# Mutating a nanobody against a GreA/GreB C-terminal domain protein

The target is a transcription elongation factor GreA/GreB C-terminal domain-containing protein from Candidatus Omnitrophota: MCIIKKSDYRRIKELIIGYEAGSFPDRQTKKRILFLKEKLNKAKKVDDASLGLVDIVYLNSAVRFKNISTAEEKEYLFVIPKIECKELGRVSVLSNLGIALLGHKKGDTVEVKEFDGSKYSVQILKIQPTSELWIKRLEQYI

The starting binder is a nanobody (VHH): QVQLQESGGGLVQAGGSLRLSCAASGSTFGIDGMGWYRQAPGKQREFVAISNGASKLYAGSVKGRFTISRDNAKNTVYLQMNSLEPEDTAVYYCNVIKDDEDYWGQGTQVTVSA

The predicted pose of the binder on its target:
Amino acid sequence: MCIIKKSDYRRIKELIIGYEAGSFPDRQTKKRILFLKEKLNKAKKVDDASLGLVDIVYLNSAVRFKNISTAEEKEYLFVIPKIECKELGRVSVLSNLGIALLGHKKGDTVEVKEFDGSKYSVQILKIQPTSELWIKRLEQYI
Amino acid sequence: QVQLQESGGGLVQAGGSLRLSCAASGSTFGIDGMGWYRQAPGKQREFVAISNGASKLYAGSVKGRFTISRDNAKNTVYLQMNSLEPEDTAVYYCNVIKDDEDYWGQGTQVTVSA
């Protein structure tokens, strides 16, 4: 089951529309977008105010997670594609990892499928909000 | 109220290195971001670097030369400055984002001589 706050739903739909209006992306990106559309369609949409009762992954959340196979822990801020920079800790919400984690709860084990057919599982350890000022600063200086 | 204690400034020759530190104390709950701005004489204060634990951001002019890091247990942010140039001469200010607001240190002087 996937839960998405309404503001994220609207923002991500805008991102998808932007992709579809421009030059069509490569085949792998097209597959990611189709999977994301299906996930959004099936998700329970909740008001942003009720999110405090559910600890879920959303746009602009910082997520710490563990790869089940390697035990390696990582923490990323999940952002719009424009400000992605994986080496600086920002991963696109439209990446394979971002799409897989979106709307999942703390404690969930989530399978991530790569385009080469490989799969791995991650467990969500912690989800933290990121202040609006921090996000504005990222957008201002990128 | 959060209190910021900066250290590590000084005089260095071009090509040298300095490490700045800023420790946050007092009311530190709710700190999201910690970082650095700088102000050279006659110029506006400009962004240098910031981190929130998950992500970092650098000004283009310092990327590759400066490294920001945090010790979350100590609520301390560091700025390792390598390959310093005279144009890096400025007062460096600690910046903290807490509860969606900016807080500022008093500044520490960095002077890079030719």

Numbering is sequential along each chain, not by an antibody scheme. The site combines the target's C-terminal helical region, including L133, W134, R137, L138 and Y141, with nearby strand and loop residues such as L77, L88, R90 and S131. All structures, and all verdicts on binding, are computed rather than measured. Each mutant is made from the best design so far, called the parent.

## 1. G53→Y and E101→R

The binder's G53, in CDR2, grazes target E75, and E101, in CDR3, grazes target L133. With these mutations introduced, predicted affinity rises.

Y53 rests against target Q128, while R101 remains peripheral. Elsewhere, binder S51 and N52 gain hydrogen bonds to target W134 and T130, and binder N95 loses one to target R137. The tyrosine plausibly covers surface that glycine cannot reach, though neither mutation is tested alone. This mutant becomes the parent.

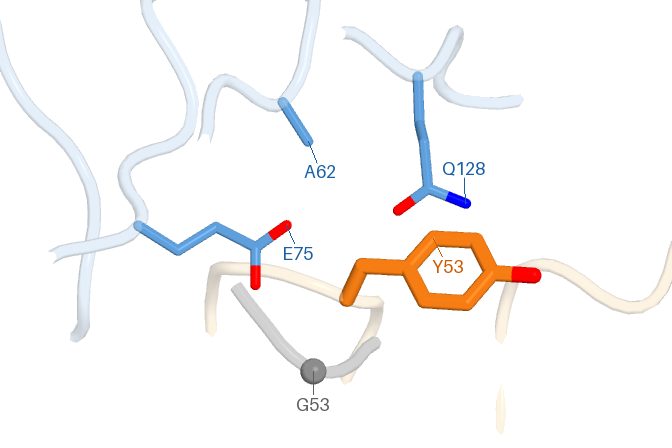
G53→Y near target A62, E75 and Q128, with the old side chain gray, the new one orange and target residues blue. The close-ups each come from a single predicted structure, whose polar contacts are dashed; the text follows the consensus of the predictions, so the two can differ.

## 2. D32→T, S55→G and D100→E

Binder D32, in CDR1, hydrogen-bonds to target S131. S55, in CDR2, lies against target L77 and hydrogen-bonds to R90 and the L88 backbone. D100, in CDR3, bonds to the backbone of target E132 and L133. These mutations presumably make the binder far inferior to the parent.

No reliable pose emerges. Disturbing hydrogen bonds in all three loops may be too much.

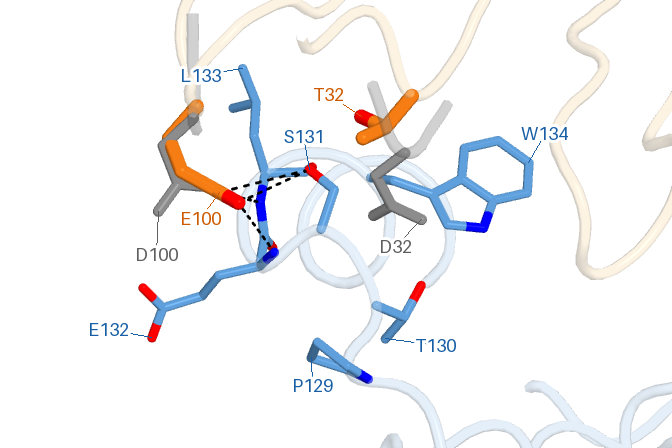
D100→E and D32→T beside target P129 through W134.

## 3. D32→L, K56→E and Y58→L

Binder D32 touches target T130 and S131, K56 hydrogen-bonds through its backbone to target L88 and R90, and Y58 leans on that leucine. Once these mutations are in the sequence, expected affinity is much lower.

The complex cannot be modelled confidently. Leucine cannot make D32's side-chain hydrogen bonds, but the other changes could matter as much.

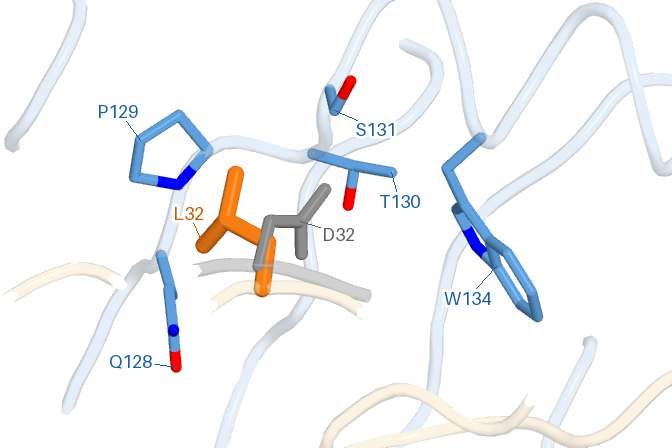
D32→L near target Q128, P129, T130, S131 and W134.

## 4. D32→P, S51→K and N52→Y

Binder D32 bonds to target S131, the S51 backbone bonds to target W134, and N52 touches that tryptophan while bonding to target T130. With these mutations introduced, computed affinity rises.

Y52 nestles among target L77, S131, W134, I135 and L138 and hydrogen-bonds to the S131 backbone. P32 sits against target S131 and W134, while K51 makes no lasting contact. Binder Y53 now also touches target A62 and bonds to the P129 backbone. An aromatic ring with a polar tip seems well suited to the largely hydrophobic patch around Y52, although its effect is not isolated. All three mutations carry forward.

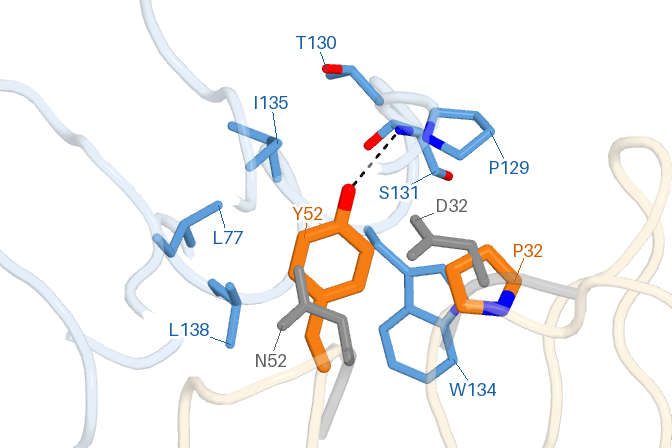
N52→Y and D32→P with target L77, S131, W134, I135 and L138.

## 5. N95→H and D102→Y

In this parent's CDR3, N95 again hydrogen-bonds to target R137, and D102 forms a salt bridge with it. The pair of mutations presumably makes the binder superior to the parent.

H95 keeps the hydrogen bond, and Y102 trades the salt bridge for contact with target L133. Covering a leucine may be worth more here than pairing charges, or the histidine may simply fit better. This is the new parent.

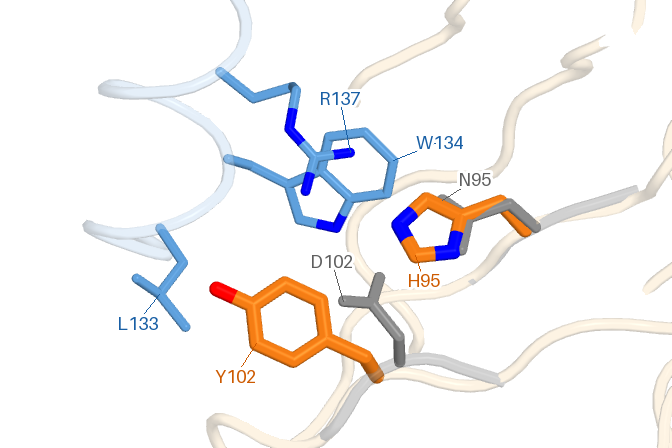
N95→H and D102→Y near target L133, W134 and R137.

## 6. P32→S and S55→D

Binder P32 lies against target S131 and W134, while S55 touches target L77 and hydrogen-bonds to R90. Once both mutations are in, predicted affinity is much lower.

There is no trustworthy pose. Aspartate might seem a natural partner for the arginine, but a charge beside the leucine could be costly, as could losing proline's rigidity.

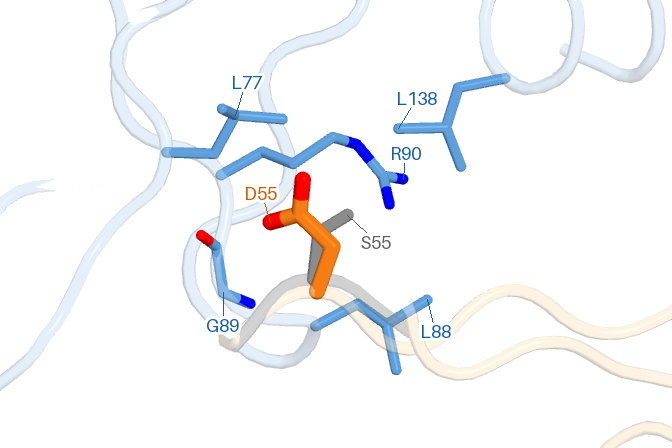
S55→D laid onto the parent's pose, near target L77, L88, G89, R90 and L138.

## 7. P32→D, Y53→I and Y102→E

Binder P32 touches target S131 and W134, Y53 touches target A62 and Q128 and bonds to the P129 backbone, and Y102 covers target L133. With these mutations introduced, modelled affinity falls sharply.

D32 hydrogen-bonds to target Q128, and E102 forms a salt bridge with target R137 while still touching L133. I53 keeps tyrosine's packing partners but lacks its hydrogen bond. Binder Y37 loses target Y141, and binder Y52 loses target L77. The new polar contacts apparently cannot offset these losses.

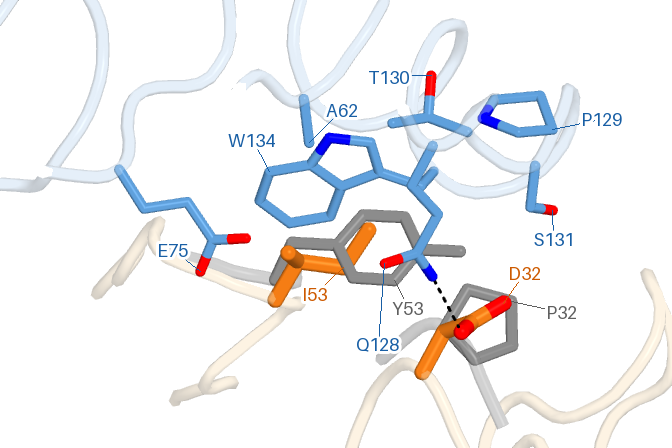
Y53→I and P32→D with target A62, Q128, P129, S131 and W134.

## 8. G35→L and Y52→F

Binder G35 only brushes target W134, while Y52 fills the neighboring hydrophobic patch and bonds to the target's S131 backbone. These mutations presumably make the binder inferior to the parent.

L35 reaches target W134 and R137. F52 retains target L77, W134 and L138 and picks up T130, but loses S131 and I135. Binder P32 also leaves target S131. The missing hydroxyl is a plausible cause, though the added leucine could contribute.

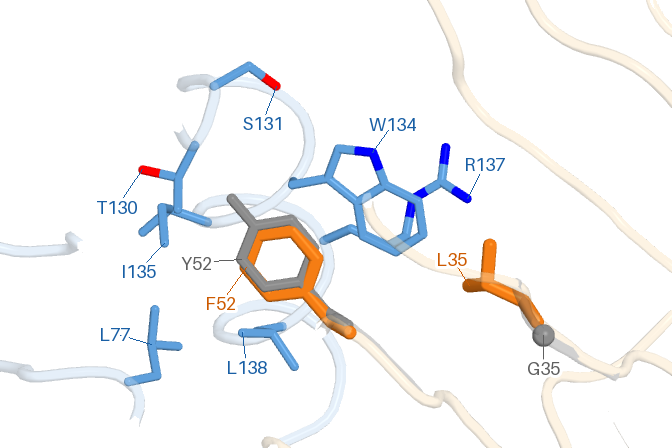
Y52→F and G35→L with target L77, S131, W134, R137 and L138.

## 9. Y53→N, L57→Q and Y102→I

Binder Y53 meets target A62, Q128 and P129, L57 sits against target L138, Y141 and I142, and Y102 touches target L133. Once all three are replaced, expected affinity is far lower.

No dependable pose is found. A polar glutamine probably suits L57's hydrophobic surroundings poorly, and both aromatic rings disappear too.

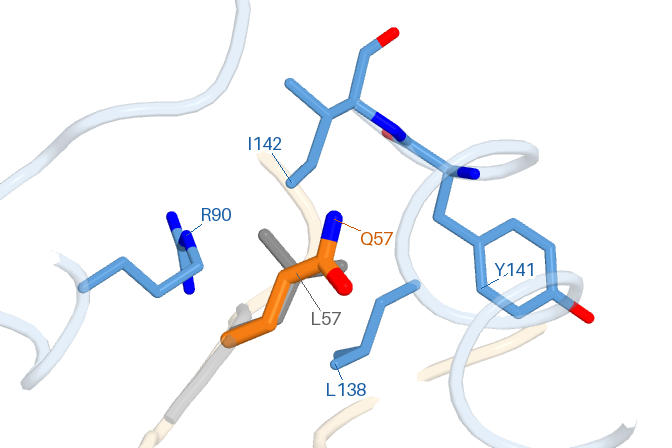
L57→Q laid onto the parent's pose, near target R90, L138, Y141 and I142.

## 10. G33→Y and L57→I

Binder G33 just reaches target W134, and L57 contacts target L138, Y141 and I142. With these mutations introduced, predicted affinity drops steeply.

The binder's placement becomes uncertain. Isoleucine stays hydrophobic but branches closer to the backbone, and there may be no room for tyrosine at position 33.

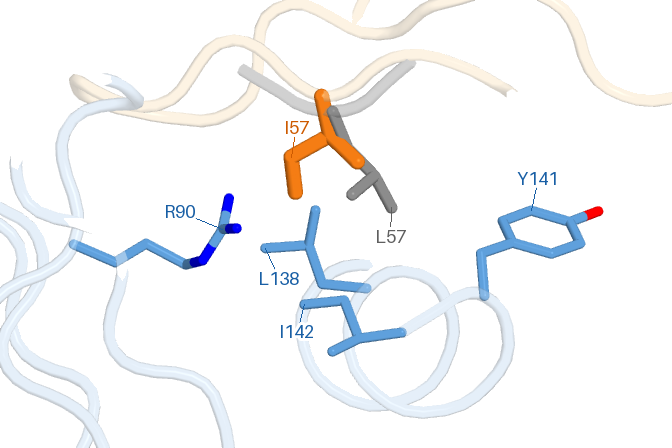
L57→I superimposed on the parent's pose, beside target R90, L138, Y141 and I142.

## 11. S55→I and Y58→P

Binder S55 sits against target L77 and R90, and Y58 against target L88. The mutations presumably leave the binder far inferior to the parent.

No convincing complex forms. Isoleucine lacks a hydroxyl to offer the arginine, and proline could distort the stretch where binder K56 pairs with the target backbone.

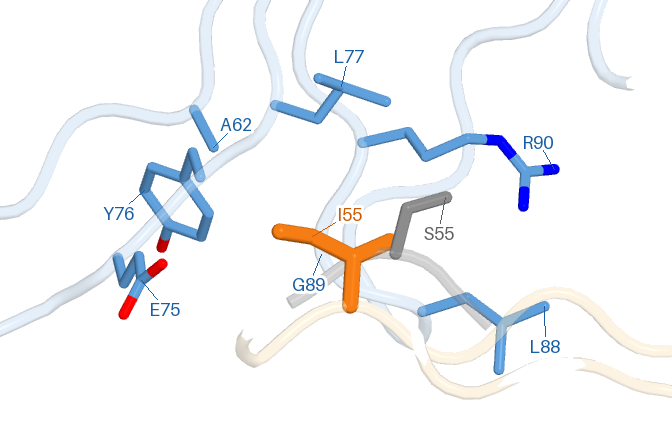
S55→I near target E75, L77, L88, G89 and R90.

## 12. Y52→F and D100→S

Binder Y52 hydrogen-bonds to the target's S131 backbone, and D100 now rests on target L133. Once these mutations are in, computed affinity is much lower.

F52 keeps all of tyrosine's packing partners but loses the hydrogen bond, and binder P32 again parts from target S131. S100 hardly reaches target L133. Both phenylalanine mutants fare worse, suggesting that the hydroxyl matters, although each carries a second mutation.

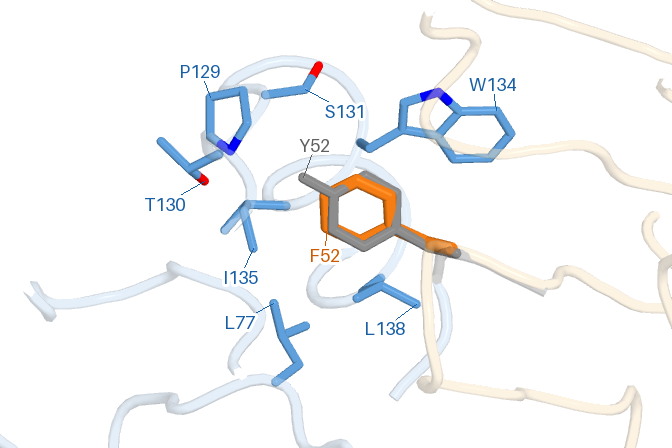
Y52→F among target L77, S131, W134, I135 and L138.

## 13. P32→V and Y52→T

Binder P32 and Y52 both press against target S131 and W134. With the two replaced, predicted affinity falls a long way.

The pose is unreliable. Threonine has a hydroxyl but is probably too short to span the patch, and valine constrains CDR1 less than proline does.

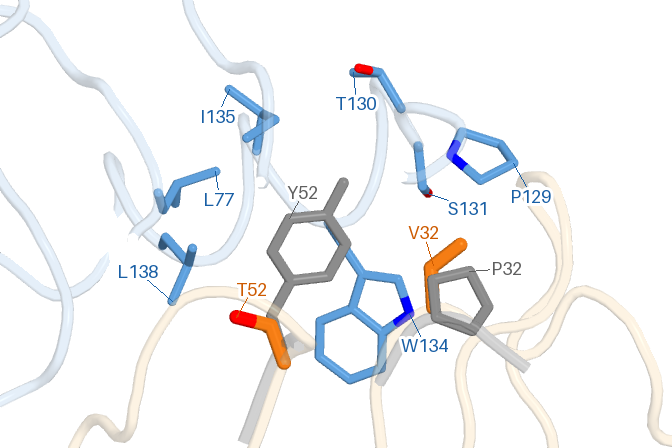
Y52→T and P32→V laid onto the parent's pose, near target L77, S131, W134 and L138.

## 14. P32→T, Y52→H and D100→G

Binder P32 and Y52 share target S131 and W134, and D100 touches target L133. These mutations presumably make the binder much weaker than the parent.

No pose is well supported. Histidine's smaller, more polar ring may fill the patch poorly, while the other changes could loosen CDR1 and CDR3.

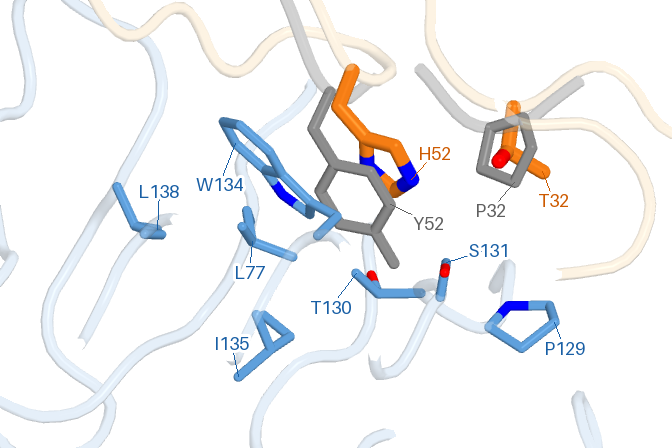
Y52→H and P32→T near target L77, S131, W134 and I135.

## 15. G33→A, Y52→N and H95→N

Binder G33 skims target W134, Y52 lies against it, and H95 bonds to target R137. Once these mutations are in, expected affinity is far lower.

The complex is not confidently placed. Both asparagines occur in earlier parents that do have a pose, so the trouble may be the alanine, or asparagine's fit with mutations adopted since.

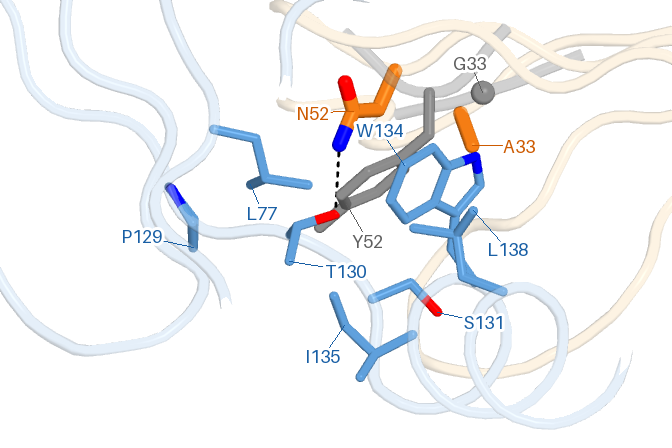
Y52→N and G33→A near target T130, S131, W134 and L138.

## 16. Y52→M and Y53→N

The binder's Y52 and Y53 hydrogen-bond to the backbone of target S131 and P129, respectively. With these mutations introduced, modelled affinity falls heavily.

No credible pose remains. Methionine is hydrophobic and asparagine is polar, but neither offers tyrosine's combination of a broad ring and a distant hydroxyl.

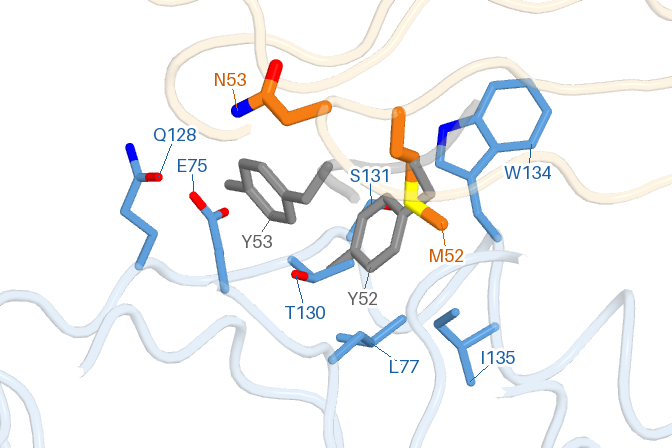
Y52→M and Y53→N with target E75, L77, Q128, S131 and W134.

## 17. Y52→K, A54→Y and Y102→F

Binder Y52 occupies the patch beside target W134, A54 touches target E75, and Y102 touches target L133. The mutations presumably make the binder far inferior to the parent.

The binder cannot be positioned with confidence. Lysine would bring a charge into hydrophobic surroundings, and tyrosine may crowd position 54. The effect of F102 cannot be separated from theirs.

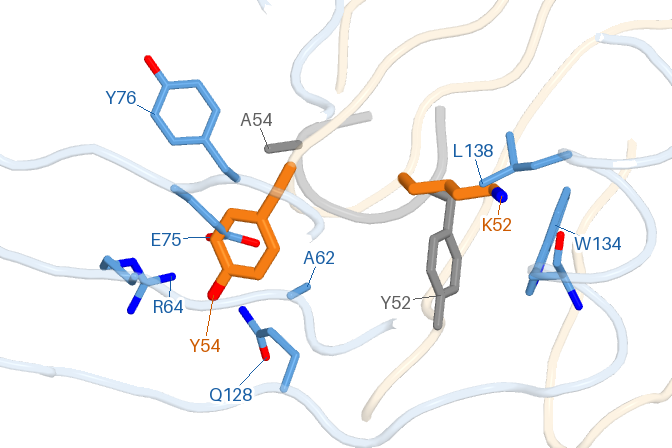
Y52→K and A54→Y laid onto the parent's pose, near target E75, Y76, W134 and L138.

## What the target asks of a binder

The best design is mutant 5: QVQLQESGGGLVQAGGSLRLSCAASGSTFGIPGMGWYRQAPGKQREFVAIKYYASKLYAGSVKGRFTISRDNAKNTVYLQMNSLEPEDTAVYYCHVIKDDRYYWGQGTQVTVSA

It carries D32→P, S51→K, N52→Y, G53→Y, N95→H, E101→R and D102→Y. Its interface is confidently modelled, and it is predicted to bind far better than the starting nanobody.

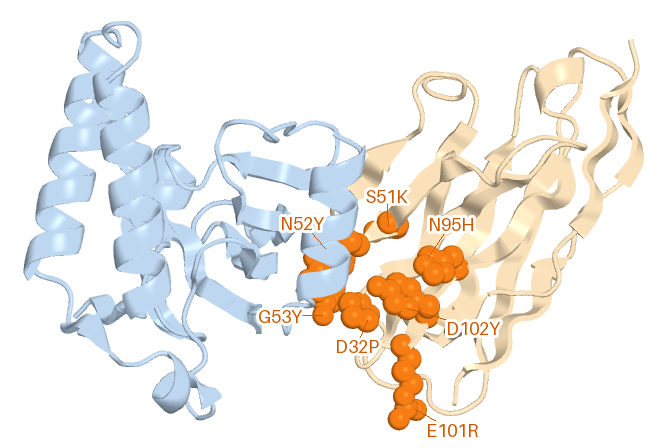
The final complex, with the target pale blue, the binder pale orange and the mutated side chains as orange spheres.

The predictions favor an interface centered on CDR2. Binder Y52 covers target L77, W134, I135 and L138 while bonding to the S131 backbone, and binder Y53 pairs packing with a bond to the target's P129 backbone. They also favor a small hydroxyl side chain at binder position 55 for target R90, an undisturbed backbone at 56, and leucine at 57 against target L138, Y141 and I142.

Around this core, the favored binder has proline at 32 beside target W134, a hydrogen-bonding side chain at 95 for target R137, and I97, D100 and Y102 against target L133. Its framework residues Y37 and F47 cover target Y141.

The predictions argue against replacing either of the tyrosines at 52 and 53, enlarging the glycines at 33 and 35, altering S55 or L57, or giving up packing for a salt bridge. Because every mutant combines mutations, these preferences at single positions remain inferences.